# Antibody substitutions against NAD(P)H-quinone oxidoreductase subunit I

Our target was chloroplastic NAD(P)H-quinone oxidoreductase subunit I, from the Terrabacteria group.

Target sequence, possibly a single domain: MAKVTINEDACKGCGLCTTACPKGIVKIAEERLNVKGFRPAEVVDMDKCIGCAFCATICPDAVIKVEK

Starting Fv, with VH and VL each numbered sequentially: VH: EVQLLESGGGLVQPGGSLRLSCAASGFTFSNYRMSWVRQAPGKGLEWVSSIFLLDILTYYADSVKGRFTISRDNSKNTLYLQMNSLRAEDTAVYYCARTDRGDGQDEDDTPVWGQGTTVTVSS VL: QAVLTQPASLSASPGASASLTCTLRSGINVGVSIVYWYQQKPGSPPQYLLRYFSDSDKQQGSGVPSRFSGSKDASANAGILLISGLQSEDEADYYCMILQPVYLVFGGGTKLTVL

This is the structural model for those sequences.
């Protein structure tokens, strides 16, 4: 089963990962802020993850880890 | 009931410009990533550009980068492709496509294509 | 450096089956790819047929006959479109497509002839 882990405190909320997800399950938090004041990326339905790692591949801050 | 209708194609000289439009209906346009895909005469399908829910999230094939600009107007349910500095190799039928899933909990991810609009770049 | 390779043509008899392949380039694993299939008849836009990730994660397009089905050949790193019970109207061009992080990739297409 695939698992996505996001280091939210290091995420600057650029949104690139949301554009890469083929299942549409990576979103930017609507109102929640991390400790640095950014809206972090989050996964909203992990059960749909297919393990492609596109989100991790595109992240410029390297804050996303994908495990199969 | 989901429909996409392209317009704005025509004959243009090399170096010229055209603006393509795609009128969308039958779905919540603002929730969907939209794409342009083209097909040169007798050739296969080639992805041109995509635009996501945020207008600043735009992507282009290398062959058109810097010359084409994709945009959308969610209030008019319309997708656009501004094509500048046109070349002979841009001659193709241009399709408006909903080929990716939308950004919502229960969105329909069925791909939909328009009828196409023809662009001919010739002296 | 084609990302997706399809044979240019394939012929099969009415009533038979046709197996259309879509081979992914080395470095892109079909096992973690959703493979989309489109049919295109002359003078018409492409029509969505189906998508396949796994037997538990697939979708048949609206109105697409059940004789069209998707699968994968992991050893060949390929997506497969199977058309059983071929009919003359199945004569068309068939394209596969996969997603990359921010763009779409199409195969070169296969012209299926039903003789």

All structures and binding effects here were predicted by computer, and none was measured experimentally.

## VL D57Y

Let's begin in CDR-L2, where VL D57 became tyrosine. The starting antibody could not be placed reliably on the target, so its contacts were unknown. The variant ranked worse than the start. Its own placement was also uncertain, leaving us no structural explanation.

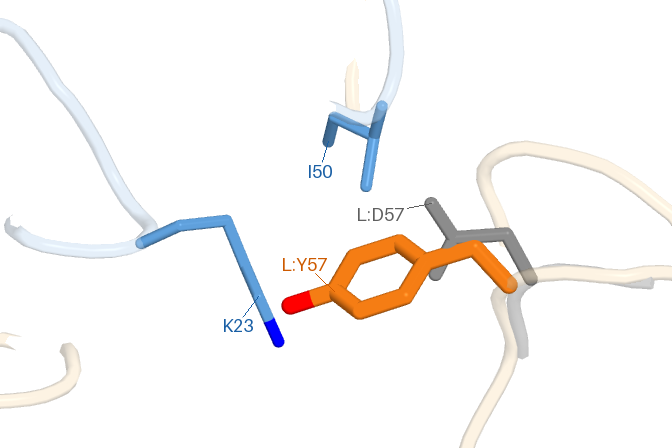
VL D57Y near target K23 and I50, with the old binder overlaid on the new pose (old side chain gray, new orange, target residues blue). The close-ups each come from a single predicted structure, whose polar contacts are dashed; only those that persist from model to model count as bonds in the text.

## VL V32A/Q100W

Back on the starting design, VL V32 in CDR-L1 shrank to alanine and VL Q100 in CDR-L3 grew to tryptophan. The pair underperformed in silico. No dependable pose emerged, and neither substitution could be singled out.

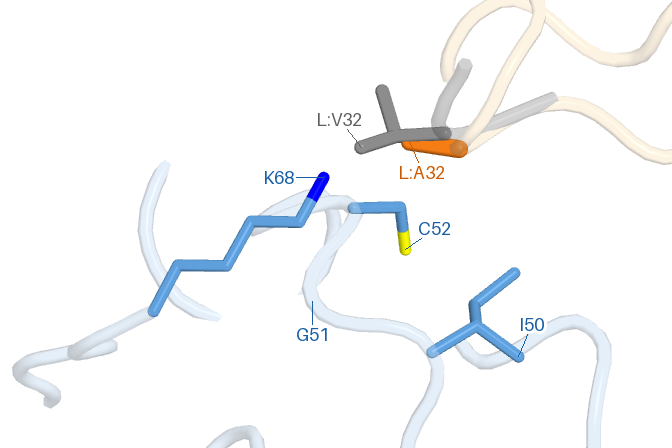
VL V32A with target I50, G51, C52 and K68.

## VH R33L / VL P101L

Next, leucine replaced both VH R33 in CDR-H1 and VL P101 in CDR-L3, removing a charge and a rigid ring. This ranked worse than the start. With the pose unresolved, we could not tell which loss mattered.

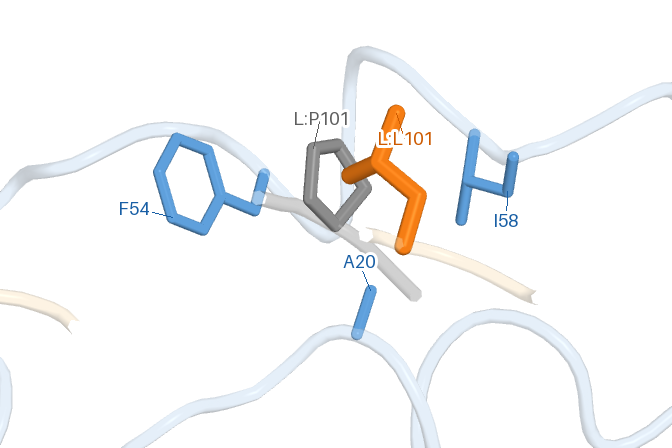
VL P101L with target A20, F54 and I58.

## VL V32T

Threonine kept the branched shape of VL V32 but traded a methyl for a hydroxyl. The variant underperformed in silico, again without a trustworthy pose to tell us why.

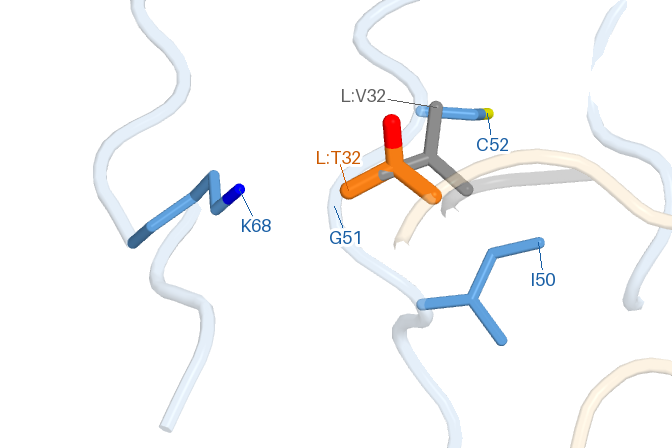
VL V32T with target I50, G51, C52 and K68.

## VL F53Y

What about adding a hydroxyl to the ring of VL F53, in CDR-L2? That ranked worse than the start. The complex remained too uncertain to suggest a cause.

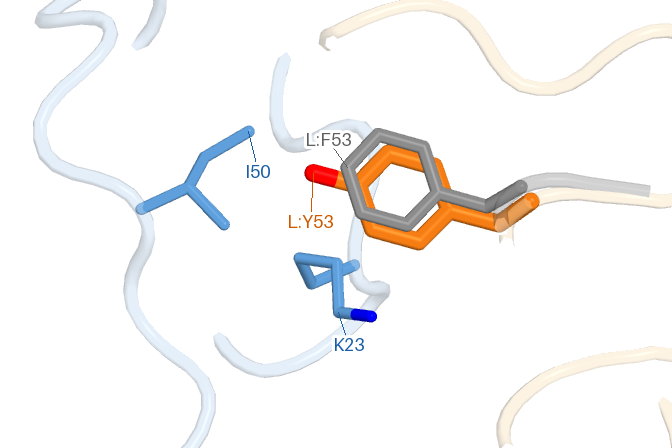
VL F53Y near target K23 and I50, with the old binder overlaid on the new pose.

## VL D57R

Here arginine reversed the charge of VL D57. The result underperformed in silico and gave no reliable contacts. Taken with the tyrosine variant, it suggested that a small acidic residue suited this position.

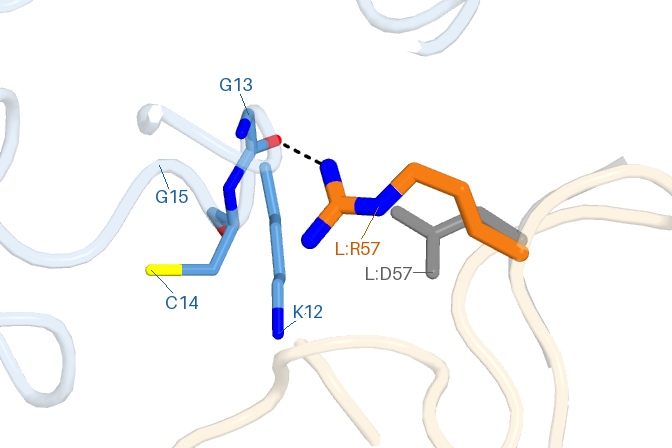
VL D57R near target K12, G13, C14 and G15, with the old binder overlaid on the new pose.

## VL I34V

In CDR-L1, valine shortened VL I34 by one carbon. The variant ranked worse, so the start remained the best design so far. Its unsettled pose offered no explanation.

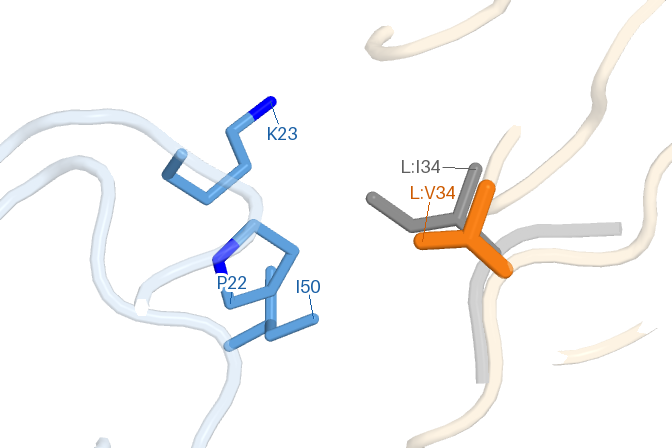
VL I34V with target P22, K23 and I50.

## VH R101L / VL V32N

This pair made VH R101 in CDR-H3 hydrophobic and VL V32 polar. It ranked about level with the start and was not kept. It did give us a credible pose, with VH L101 against target P22 and K23, and VL N32 hydrogen-bonded to target K68. A clearer pose, then, did not guarantee a better rank.

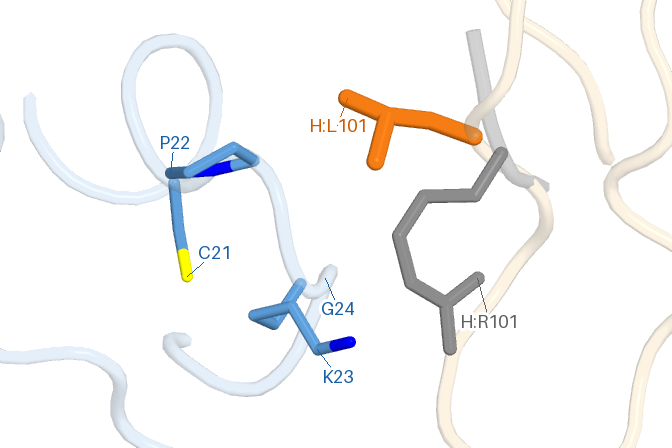
VH R101L with target C21, P22, K23 and G24.

## VH G104D

Also in CDR-H3, aspartate replaced VH G104, whose surroundings were unknown. This variant outperformed the start in silico and became the best design so far. VH D104 only grazed target K27. Attraction to that lysine, or a loop stiffened by losing glycine, may have helped, but so faint a contact could not settle it.

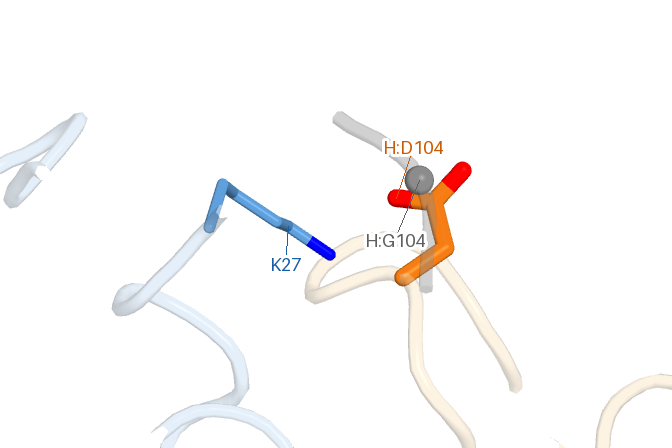
VH G104D with target K27.

## VL P101L

With VH G104D carried forward, leucine replaced VL P101, which had rested against target F54 and T57. The ranking hardly moved, and proline stayed.

Leucine kept both partners. VH L57 and Y59 gained contacts with target T19, and VL Q100 with target F54, while VL V32 lost target K68. This patch apparently accepted either nonpolar side chain.

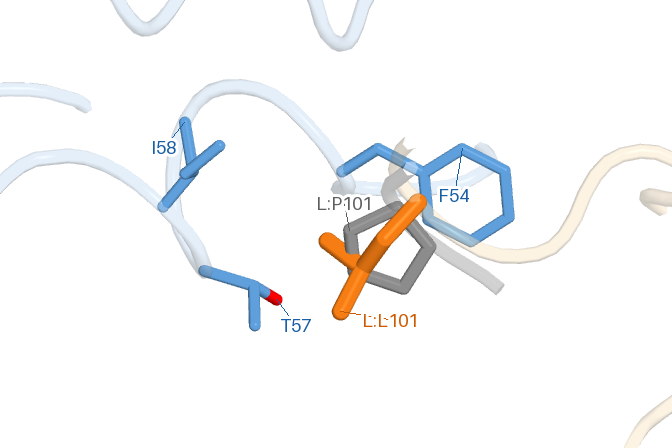
VL P101L with target F54, T57 and I58.

## VH F52K

Now to CDR-H2, where VH F52 lay against target T19 and was changed to lysine. The variant ranked better, and the substitution was kept.

Lysine still packed against target T19, and VH L53 and L57 joined it there. Its flexible hydrocarbon stem may have preserved the contact while letting its neighbours approach more closely than the ring had.

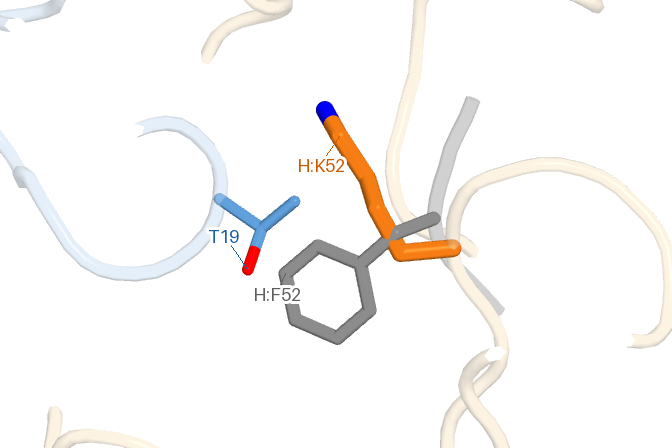
VH F52K with target T19.

## VH D104W / VL P101F

Two aromatics entered the VH F52K/G104D design. Tryptophan replaced VH D104, which had brushed target G24 and K27, and phenylalanine replaced VL P101, which had met target F54 and T57. The pair ranked far worse, and the antibody could no longer be placed with confidence. Excess bulk at either site was a plausible cause.

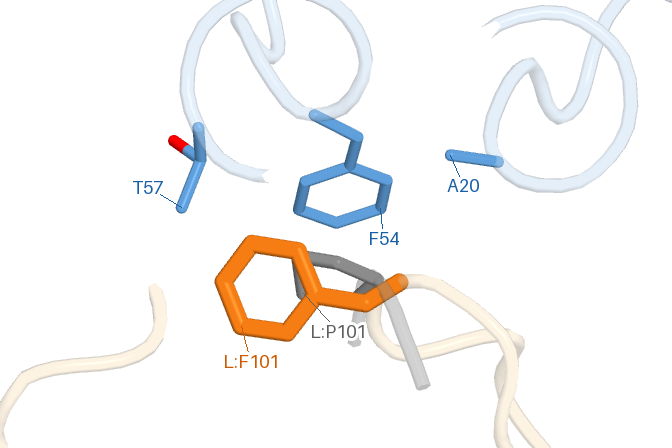
VL P101F with target A20, F54 and T57.

## VH D104G / VL P101V

From those same contacts, VH D104 reverted to glycine and VL P101 became valine. This underperformed the best design so far in silico.

Glycine skimmed target K27, and valine met target F54 and I58 in place of F54 and T57. Despite new contacts elsewhere, VH L53 lost its packing with target T19, and VH R101 with target K23. Either substitution could have been responsible.

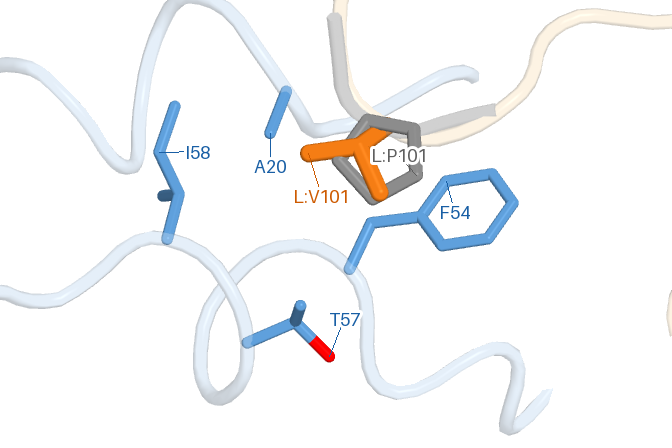
VL P101V with target A20, F54, T57 and I58.

## VH R33N

VH R33 had hydrogen-bonded to the backbone of target T19, and here it became asparagine. The variant ranked about the same and was set aside.

Asparagine scarcely reached target T19, but a close approach between two positive charges, VH R101 and target K23, also disappeared. Perhaps the effects cancelled, or perhaps the hydrogen bond was worth little.

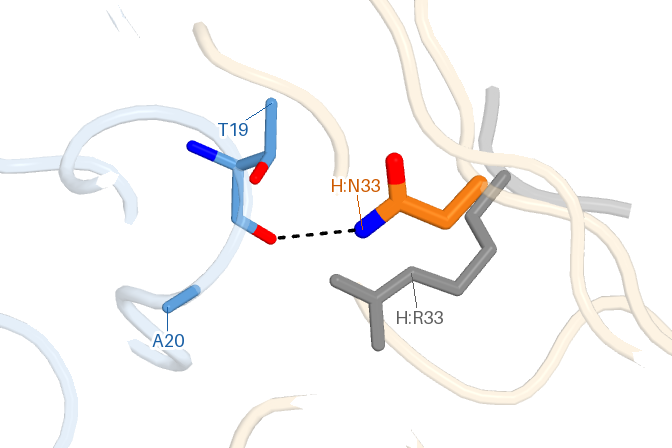
VH R33N with target T19 and A20.

## VH R101L / VL P101V

Leucine replaced VH R101, which had hydrogen-bonded to the backbone of target P22 and pressed against the like-charged target K23. Valine replaced VL P101 beside target F54 and T57. Together they ranked worse.

Leucine made only glancing contact with target K23 and G24, while valine kept proline's partners and added target I58. Losing arginine's reach may have outweighed relieving the repulsion, although valine could also have been the cause.

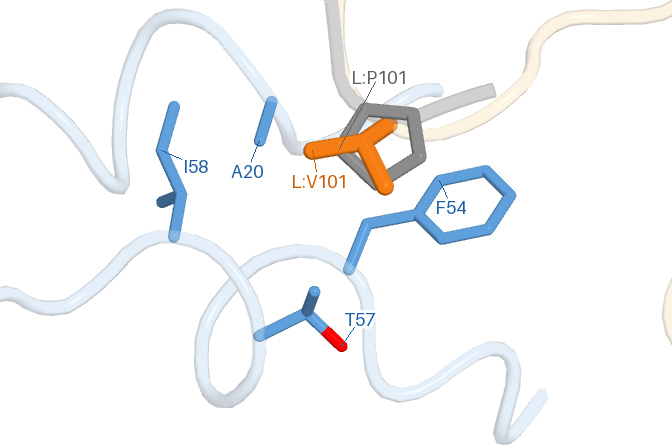
VL P101V with target A20, F54, T57 and I58.

## VL P101E

What about glutamate at VL P101, where proline sat against target F54 and T57? This single substitution underperformed by a wide margin in silico, and no reliable pose remained. A likely reason was the cost of burying a charge against a largely nonpolar patch, since leucine had shown that the proline ring itself was dispensable.

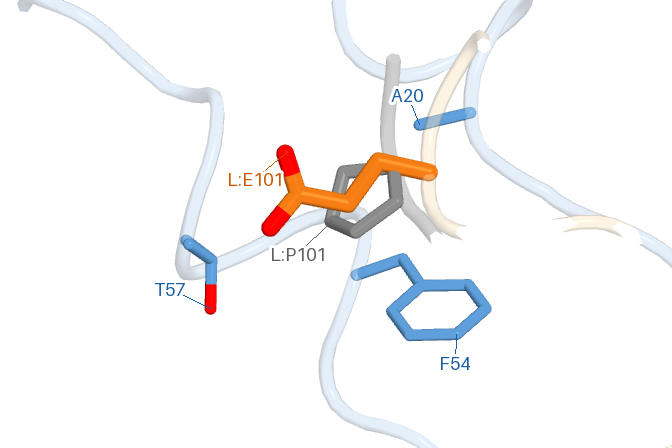
VL P101E with target A20, F54 and T57.

## VH R33H / VL Q100F

Histidine replaced VH R33, the partner of the target T19 backbone, and phenylalanine replaced VL Q100, which had lightly touched target F54. The combination ranked worse.

Phenylalanine packed against target F54, but histidine hardly met target T19. VH D103 swapped its backbone hydrogen bond to target K27 for a salt bridge. Among other shifts, VL P101 lost target T57, so the new ring may have displaced its neighbour, though neither substitution was isolated.

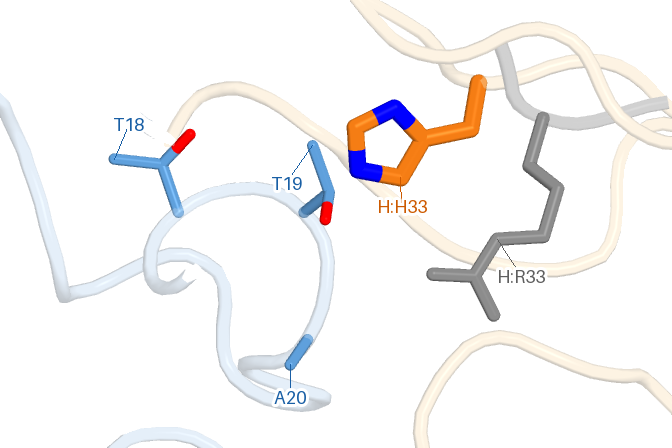
VH R33H with target T18, T19 and A20.

## VH R33H/L57G

Histidine again replaced VH R33 at the target T19 backbone, while glycine replaced VH L57, which had lain against target L16 and T19 from CDR-H2. This pair outperformed the best design so far in silico, and both substitutions were kept.

Histidine now packed against target T19. Glycine made no steady contact, but VH I56 reached target L16. VH L53 left target T19, and the close like-charge pairing of VH R101 with target K23 disappeared. Removing leucine may have let the loop resettle, but the credit belonged to the pair.

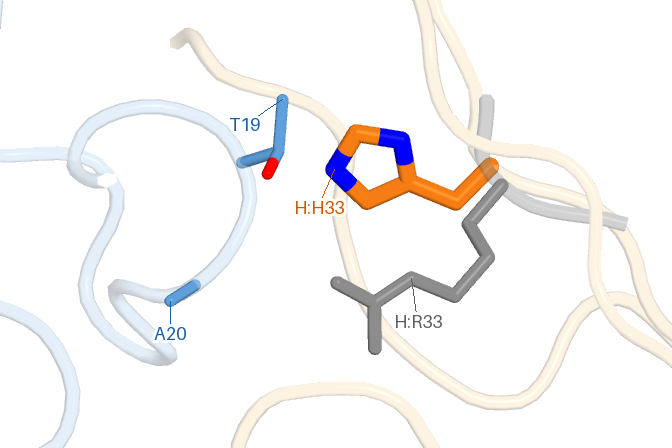
VH R33H with target T19 and A20.

## VH R33H/F52K/L57G/G104D

The best design overall carried these four VH substitutions and an unchanged VL. It ranked far better than the start, with moderate confidence in its predicted interface.

Final sequence: VH: EVQLLESGGGLVQPGGSLRLSCAASGFTFSNYHMSWVRQAPGKGLEWVSSIKLLDIGTYYADSVKGRFTISRDNSKNTLYLQMNSLRAEDTAVYYCARTDRGDDQDEDDTPVWGQGTTVTVSS VL: QAVLTQPASLSASPGASASLTCTLRSGINVGVSIVYWYQQKPGSPPQYLLRYFSDSDKQQGSGVPSRFSGSKDASANAGILLISGLQSEDEADYYCMILQPVYLVFGGGTKLTVL

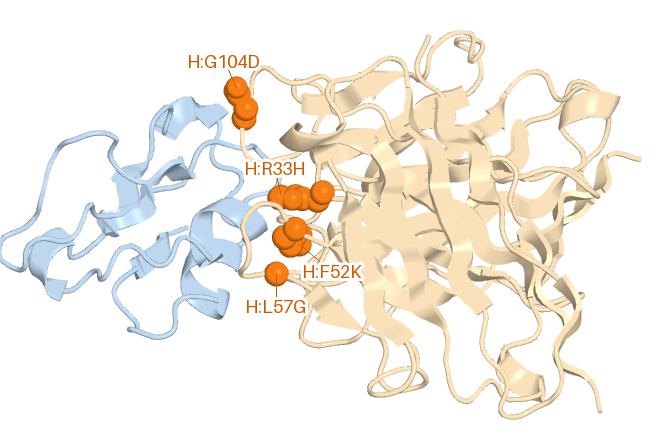
The whole final complex, with the target pale blue, the binder pale orange and the side chains that differ from the start as orange spheres.

So what did this target want? Around target L16 and T19, the predictions favored packing from VH H33, K52 and I56, with the lysine also hydrogen-bonding to the T19 backbone. Lysine was preferred to phenylalanine at VH 52, while histidine at VH 33 came out ahead only alongside VH G57.

In CDR-H3, the favored design used polar residues. VH R101 lay against target K23, and VH D103 met target T18 and made a backbone hydrogen bond to target K27. VH Q105 hydrogen-bonded to target G24 and K48. Aspartate was preferred to glycine at VH 104, despite little direct contact.

VL supplied mostly nonpolar surfaces: V32 against target G51 and C52, I34 and F53 against target I50, P101 against target F54 and T57, and V102 against target I58. Proline or leucine suited VL 101. VL D57 formed a salt bridge with target K23, which may explain the preference for an acid there.

Above all, the predictions disfavored glutamate at VL 101 and paired aromatics at VH 104 and VL 101. They also argued against replacing VL D57, shortening VL I34, or introducing a hydroxyl at VL 32 or VL 53.